Interviewer: The target is a VOC family protein from Phenylobacterium sp.

Its sequence: MTPYLTVAGVMTAIDWYAQAFGAVPGRILQMPDGVVAFAEMRIGDAFVMLCDESPAFQNQGPLAMGGSPVSIHLNVDDVDTVFAHAVSLGATAKQAPEDQFFGDRSGALADPFGYTWTLVTQVEALSEEELQKRWLAIRDDMGG

The starting minibinder: PNYKYMSLDELIDYFLDNPDDFDDYVDDYYENAEKHSPEDFELFFQLIHQYMPKYLARERAKQ

Here is the predicted structure of the unmutated complex.
């Protein structure tokens, strides 16, 4: 499965994702007026496709729509470093990196193009049994 | 083939079987960019937008 992102300014977006997340640009196909109809980049082992907003098609990215209902989860080696770097490049912090009971450290941010990313570093390898144990302990503390 | 009389889906299916012809089609579109109607521009955007993911998925399946 490959996400296909509509953004305002694909060439700027790919450059930003290259700096923030180490994206490697792939194939790019532009209309004669410079509008990008298709682009691809690779982040780690995953592909992400992109296209420009276009007046001819009235397709909209998250900025034009007032937000994104989707969060893209990205595994990174060091969420603290990547999160801080992305914010320095213009991302908006939504939730600072924090350890979760399920063994991940994660933070959430909005990129300058309006997409939400959840950056994750696994800090603990849990069996399904241990994860279930932690969840049941939390549920019991909530009275249940 | 007479591309003018083909639907978007027919064009995509044809170019998946004839990818070098897609490259020629793109080059021809660029060479004649000032002659295209707004409807031609919309079709060309949709063709690129829908064809490229399918083409790349097919190429990756060969590896």
């Amino acid at each position: 499965m490959t996400p296909y992102l509509t953004v305002a300014g694909v060439m700027t977006a790919i450059d930003w994702y290259a700096q923030a997340f180490g994206a490697v640009p792939g194939r790019i196909l532009q209309m004669p007026d410079g509008v990008v109809a298709f682009a691809e980049m690779r982040i780690g082992d995953a592909f992400v496709m992109l296209c420009d907003e276009s007046p001819a098609f009235q397709n909209q990215g998250p900025l034009a729509m007032g937000g994104s209902p989707v969060s893209i989860h990205l595994n990174v080696d060091d969420v603290d470093t990547v999160f801080a770097h992305a914010v320095s490049l213009g991302a908006t912090a939504k939730q600072a990196p924090e350890d979760q009971f399920f063994g991940d450290r994660s933070g959430a941010l909005a990129d300058p193009f309006g997409y939400t990313w959840t950056l994750v570093t696994q800090v603990e390898a849990l069996s399904e049994e241990e994860l279930q144990k932690r969840w049941l302990a939390i549920r019991d503390d909530m009275g249940g | 083939p007479n591309y003018k009389y083909m639907s978007l889906d027919e064009l995509i299916d044809y170019f998946l079987d004839n990818p070098d012809d897609f490259d020629d089609y793109v080059d021809d579109y660029y060479e004649n960019a000032e002659k295209h109607s707004p409807e031609d521009f919309e079709l060309f955007f949709q063709l690129i937008h829908q064809y490229m993911p399918k083409y790349l998925a097919r190429e990756r399946a060969k590896q």

Designer: All structures and effects here are computed, not measured by experiment.

Interviewer: Is Tyr29Phe/Arg60His likely to make the binder stickier?

Designer: No, likely less sticky. In the starting design, the binder's Tyr29 rests on target Pro32, while its Arg60 forms a salt bridge with target Glu40 and lies against Phe47. Shorter, mostly uncharged histidine would struggle to keep that bridge, but the mutant has no reliable pose, and neither edit can be singled out.

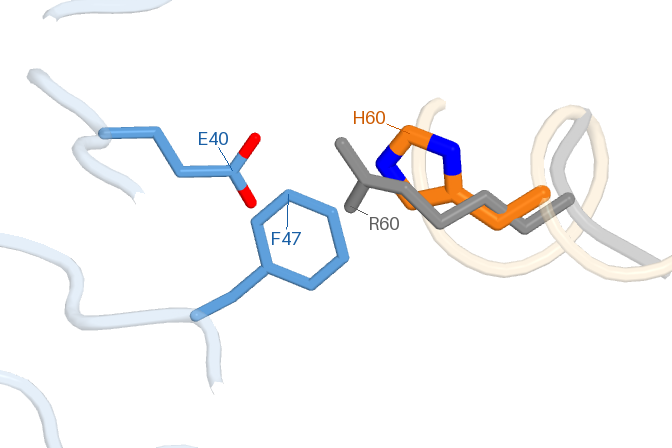
Arg60His, overlaid on the earlier pose near target Glu40 and Phe47, with the old side chain gray, the new orange and the target's residues blue. The close-ups each come from a single predicted structure, whose polar contacts are dashed; the discussion ignores those that don't recur across predictions.

Interviewer: What's the predicted effect of Tyr30Met/His49Leu on binding?

Designer: Negative, strongly. The binder's Tyr30, in helix 2, hydrogen-bonds to the backbone of target Gln30, and its His49, in helix 3, to target Tyr4. Neither replacement side chain can supply those bonds. That may matter, though the mutant's placement is too uncertain to tell.

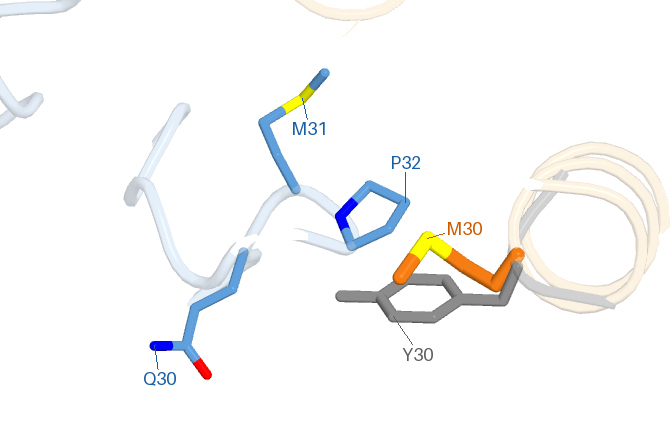
Tyr30Met, overlaid on the earlier pose beside target Gln30, Met31 and Pro32.

Interviewer: How would binding shift with His49Lys?

Designer: It would probably not shift. Lysine loses the side-chain hydrogen bond to target Tyr4 but keeps the one from the binder's backbone, and still packs against Tyr4 and Cys51. The side-chain bond therefore looks dispensable.

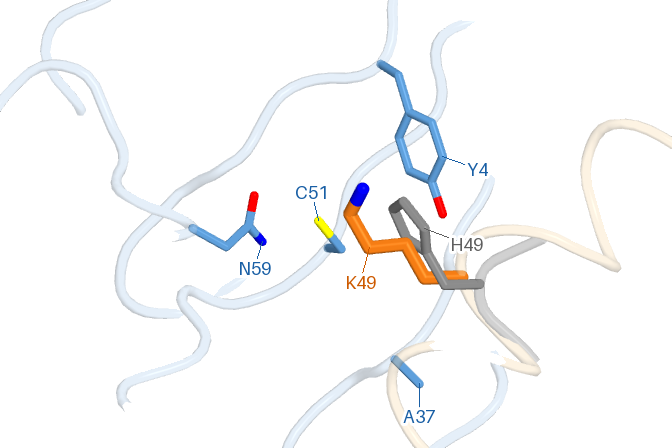
His49Lys with target Tyr4, Ala37, Cys51 and Asn59.

Interviewer: Does Tyr30Leu/Phe45Tyr lose or gain affinity relative to the running best?

Designer: It's predicted to lose affinity. The binder's Phe45 nestles among target Met31, Val35, Ala37, Ser54 and Phe57, a largely nonpolar site that may not welcome a hydroxyl. Leucine at 30, meanwhile, cannot bond to target Gln30. With no trustworthy pose, both explanations are tentative.

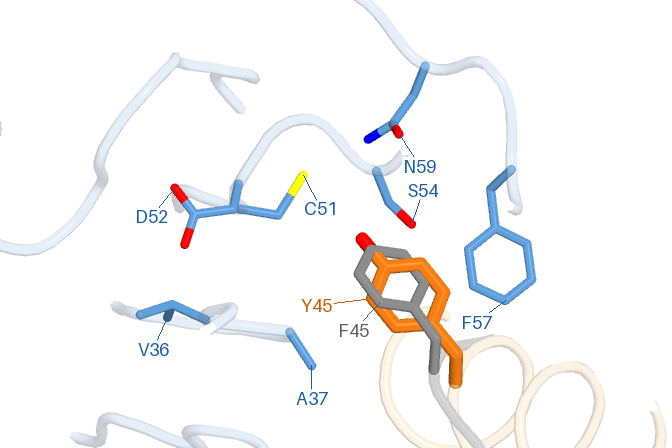
Phe45Tyr among target Ala37, Ser54, Phe57 and their neighbors.

Interviewer: With Tyr30His, does the binder become less sticky?

Designer: No, it's predicted to become much stickier, and this is the new running best. Like tyrosine, histidine bonds to the backbone of target Gln30 and packs against Met31 and Pro32. The binder's Phe41 now reaches Pro32 too. Perhaps the smaller ring lets this target loop settle better, but such similar contacts don't explain so large a gain.

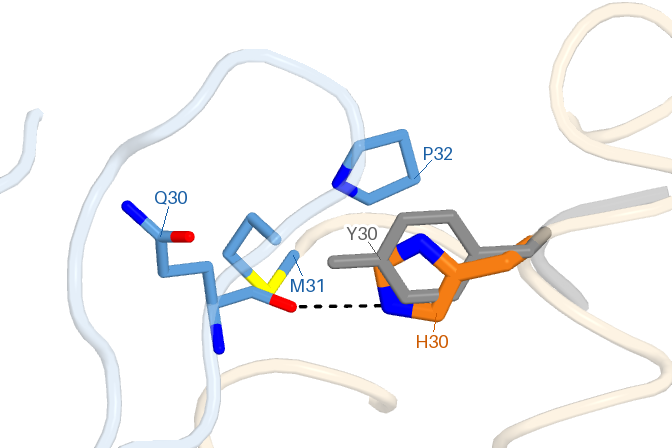
Tyr30His beside target Gln30, Met31 and Pro32.

Interviewer: Is Glu42Phe/Phe44Trp likely to make it stickier?

Designer: No, likely far less sticky. Binder position 42 moves from target Ala56 to Phe57. Where the binder's Phe44 covered target Met31 and Pro32, tryptophan only grazes Met31, and the binder's Phe41 loses Pro32. The added bulk may fit poorly against these loops, though either edit could be responsible.

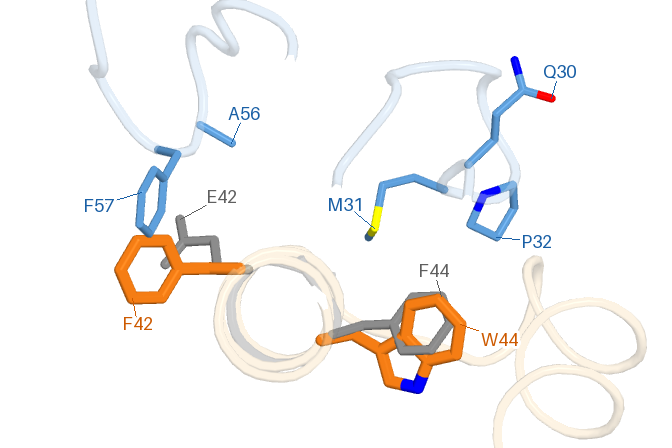
Phe44Trp and Glu42Phe near target Met31, Pro32, Ala56 and Phe57.

Interviewer: What's the expected effect of Phe44Gln on binding?

Designer: Neutral, so the running best stands. Glutamine still touches target Met31. Binder positions 41 and 44 both let go of Pro32, while the binder's Tyr29 picks up Met31. Position 44 apparently doesn't need an aromatic ring.

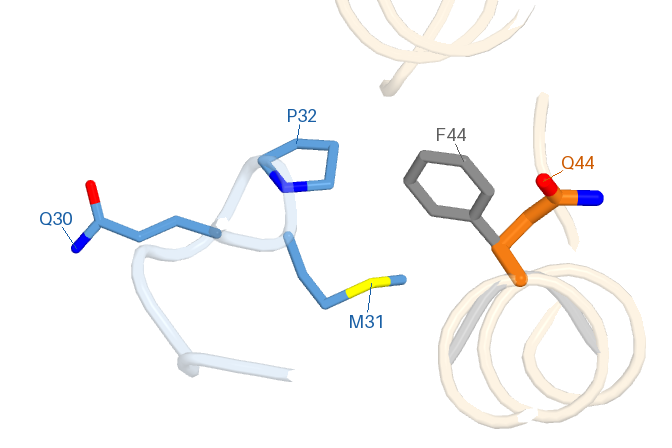
Phe44Gln beside target Gln30, Met31 and Pro32.

Interviewer: How would binding shift if the binder took on Glu42Val/Arg60Tyr?

Designer: It would likely weaken sharply. Tyrosine stays against target Phe47 but trades the salt bridge with Glu40 for a hydrogen bond, and valine touches target Phe57 instead of Ala56. The binder's Leu56 gains target Glu40 and Met49, yet its Phe45 loses Val35 and Ser54, and its Gln46 loses Phe57. The lost charge pair and looser packing are both plausible causes.

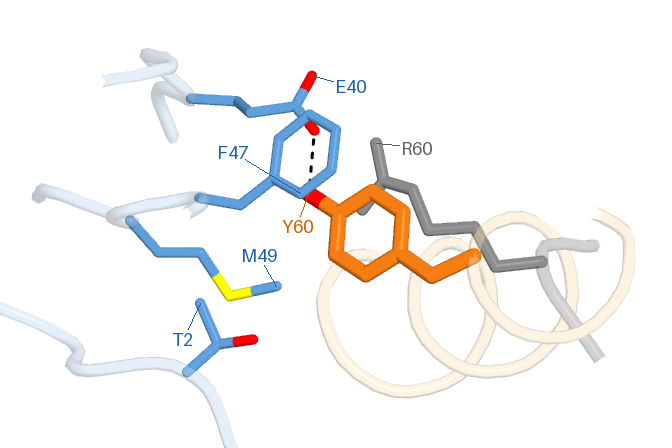
Arg60Tyr with target Glu40, Phe47 and Met49.

Interviewer: Does Met52Gln lose or gain affinity?

Designer: It's expected to lose affinity. The binder's Met52 lies across target Arg27, Leu29 and Phe38, on the strands. Glutamine keeps the latter two and hydrogen-bonds to Arg27. I infer that the new bond doesn't repay the cost of putting a polar amide against greasy neighbors.

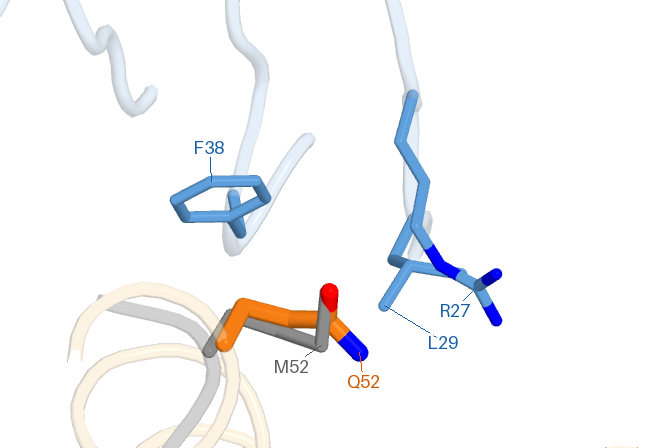
Met52Gln with target Arg27, Leu29 and Phe38.

Interviewer: With Phe22Tyr/Gln50Asn, does the binder become less sticky?

Designer: Yes, much less sticky, by prediction. The binder's Phe22, in helix 2, packs against target Leu29, which tyrosine hardly reaches. Binder position 50 has no lasting target contact either way, and His49 gains a bond to the backbone of target Ala37. Weaker nonpolar packing may contribute, as may asparagine's poorer fit in helices, but the contacts leave the size of the drop unexplained.

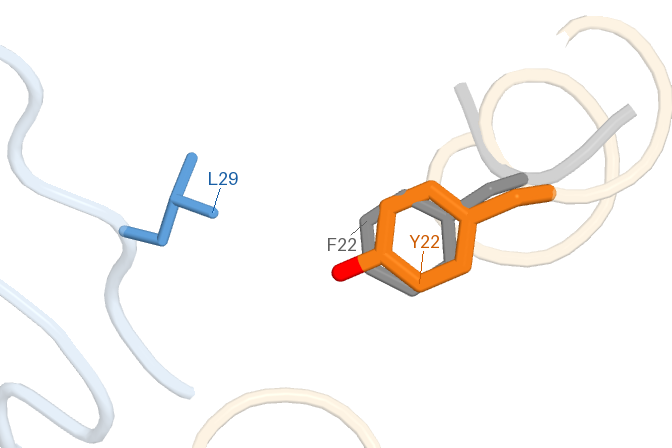
Phe22Tyr beside target Leu29.

Interviewer: Is Phe41Tyr/Phe44Glu likely to make it stickier?

Designer: Yes, likely stickier, and both edits carry forward. Tyrosine keeps target Met31 and Asp33, exchanges Pro32 for Ala56, and adds a hydrogen bond to Asp33, whose carboxylate suits a hydroxyl donor. Glutamate retains only Met31, which the binder's Tyr29 now also touches. The new bond is an appealing explanation, but neither edit appears alone.

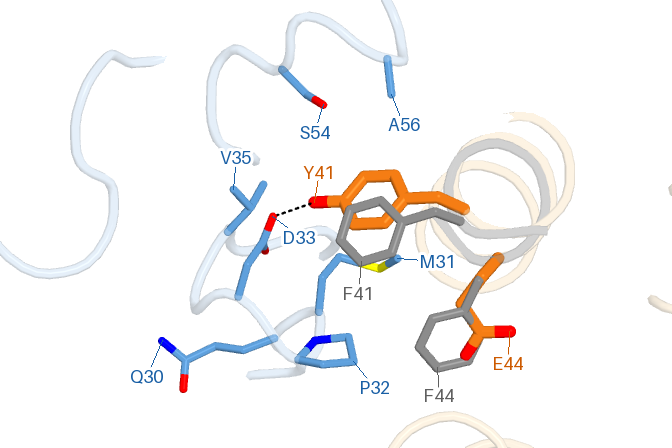
Phe41Tyr and Phe44Glu near target Met31, Pro32, Asp33 and Ala56.

Interviewer: What's the predicted effect of Glu42Ala/Glu44Leu on binding?

Designer: Positive, so both join the running best. Alanine keeps target Ala56 and leucine keeps target Met31, while the binder's Tyr29 loses Met31. With no new partners, the gain may come from matching nonpolar surfaces, or from removing two negative charges near the target's acidic Asp33 loop. I can't divide the credit.

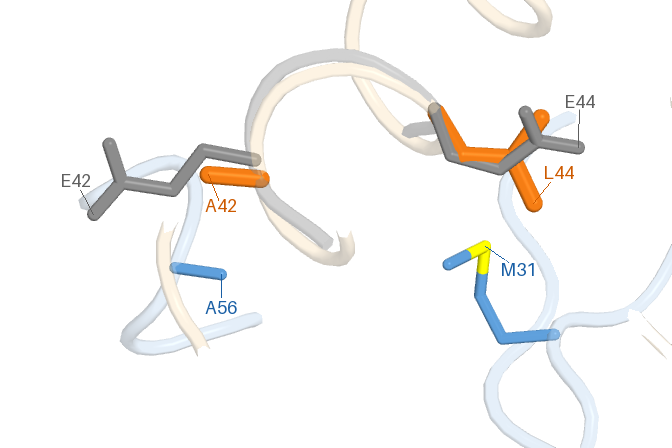
Glu42Ala and Glu44Leu with target Ala56 and Met31.

Interviewer: How would binding shift with His30Leu/Tyr41Lys?

Designer: It would likely weaken greatly. Leucine loses the bond to the backbone of target Gln30 and the contact with Met31, holding only Pro32. Lysine might seem a natural partner for target Asp33, but it forms no salt bridge and merely brushes Met31. Two rings and their hydrogen bonds disappear together, which probably loosens the hold on this loop.

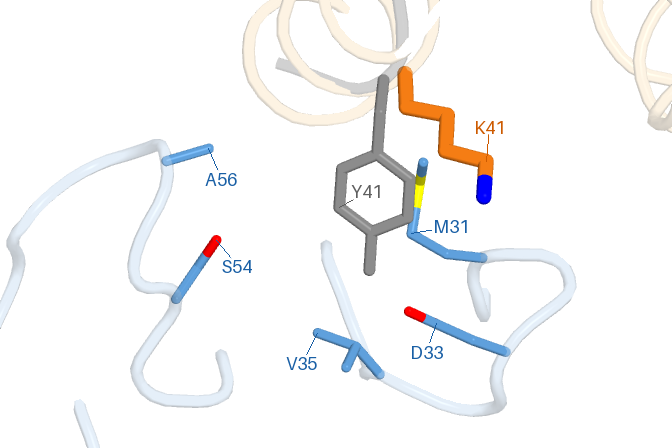
Tyr41Lys near target Met31, Asp33 and Ala56.

Interviewer: Does Met52Arg lose or gain affinity relative to the running best?

Designer: It's predicted to lose a great deal. Arginine still packs against target Leu29 and Phe38, but brings its positive charge close to target Arg27. A new salt bridge between the binder's Asp23 and Arg27 apparently can't compensate. Together with the glutamine result, this suggests a site that prefers a nonpolar side chain.

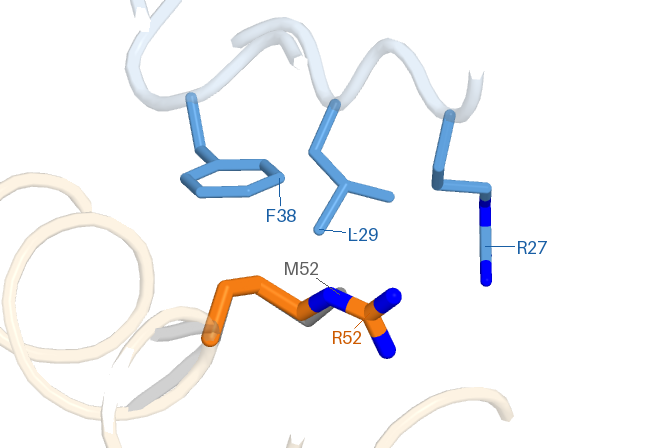
Met52Arg with target Arg27, Leu29 and Phe38.

Interviewer: With His30Asp, does the binder become less sticky?

Designer: Yes, likely less sticky. Aspartate loses target Gln30 and Met31 and scarcely meets Pro32. It is short, has no ring and normally cannot donate a hydrogen bond. Tyrosine and histidine both offer a ring and a donor, which may be what this spot needs.

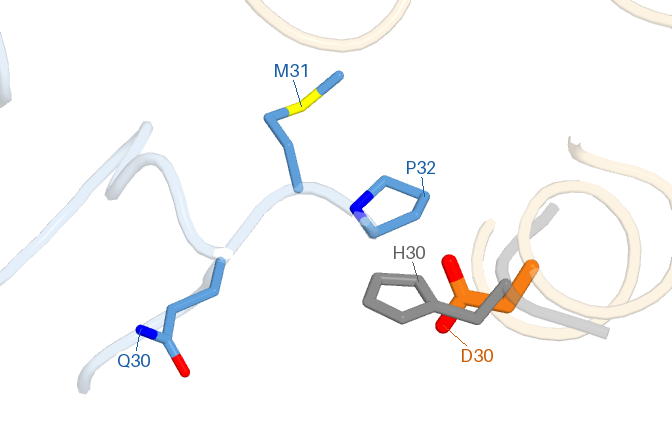
His30Asp beside target Gln30, Met31 and Pro32.

Interviewer: Is His49Leu/Pro53Trp likely to make it stickier?

Designer: No, likely far less sticky, and the pose becomes uncertain. In the running best, the binder's His49 touches target Tyr4, Cys51 and Phe57, and its compact Pro53 fits against target Tyr4, Phe38 and Met49. Tryptophan may be too large there, but His49Leu also appears in an earlier poorly performing mutant, so the blame stays open.

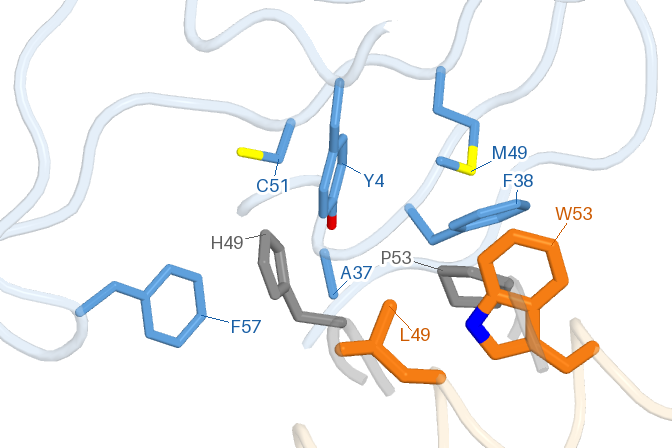
His49Leu and Pro53Trp near target Tyr4, Phe38, Met49 and Cys51.

Interviewer: Which design is best overall?

Designer: The one carrying Tyr30His/Phe41Tyr/Glu42Ala/Phe44Leu. It's predicted to bind far better than the start, with a confidently modelled interface.

Its sequence: PNYKYMSLDELIDYFLDNPDDFDDYVDDYHENAEKHSPEDYALLFQLIHQYMPKYLARERAKQ

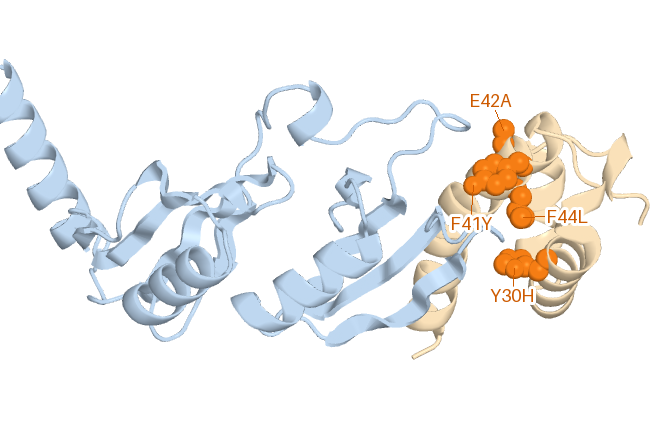
The final complex, with the target pale blue, the binder pale orange and side chains that differ from the start as orange spheres.

Interviewer: What does this target want from a binder?

Designer: At the target's loop around Met31, the predictions favor rings that also hydrogen-bond: histidine at binder position 30 for the Gln30 backbone and, less certainly, tyrosine at 41 for Asp33. Nearby, the best combination has small alanine at 42 and leucine at 44, though 44 tolerates polar residues.

Across the target's strands, they favor nonpolar packing from the binder's Phe22, Phe45 and Met52, alongside Pro53 and the unvaried Ile48 and Leu56. Binder position 49 accepts histidine or lysine, with its backbone bonded to target Tyr4, and Arg60 supplies a charge partner for target Glu40.

They disfavor aspartate at binder position 30 and polar or positive side chains at 52. On weaker evidence from paired edits, they also discourage bulky rings at 42, 44 and 53, hydroxyls at 22 and 45, lysine at 41, leucine at 30 or 49, and giving up Arg60.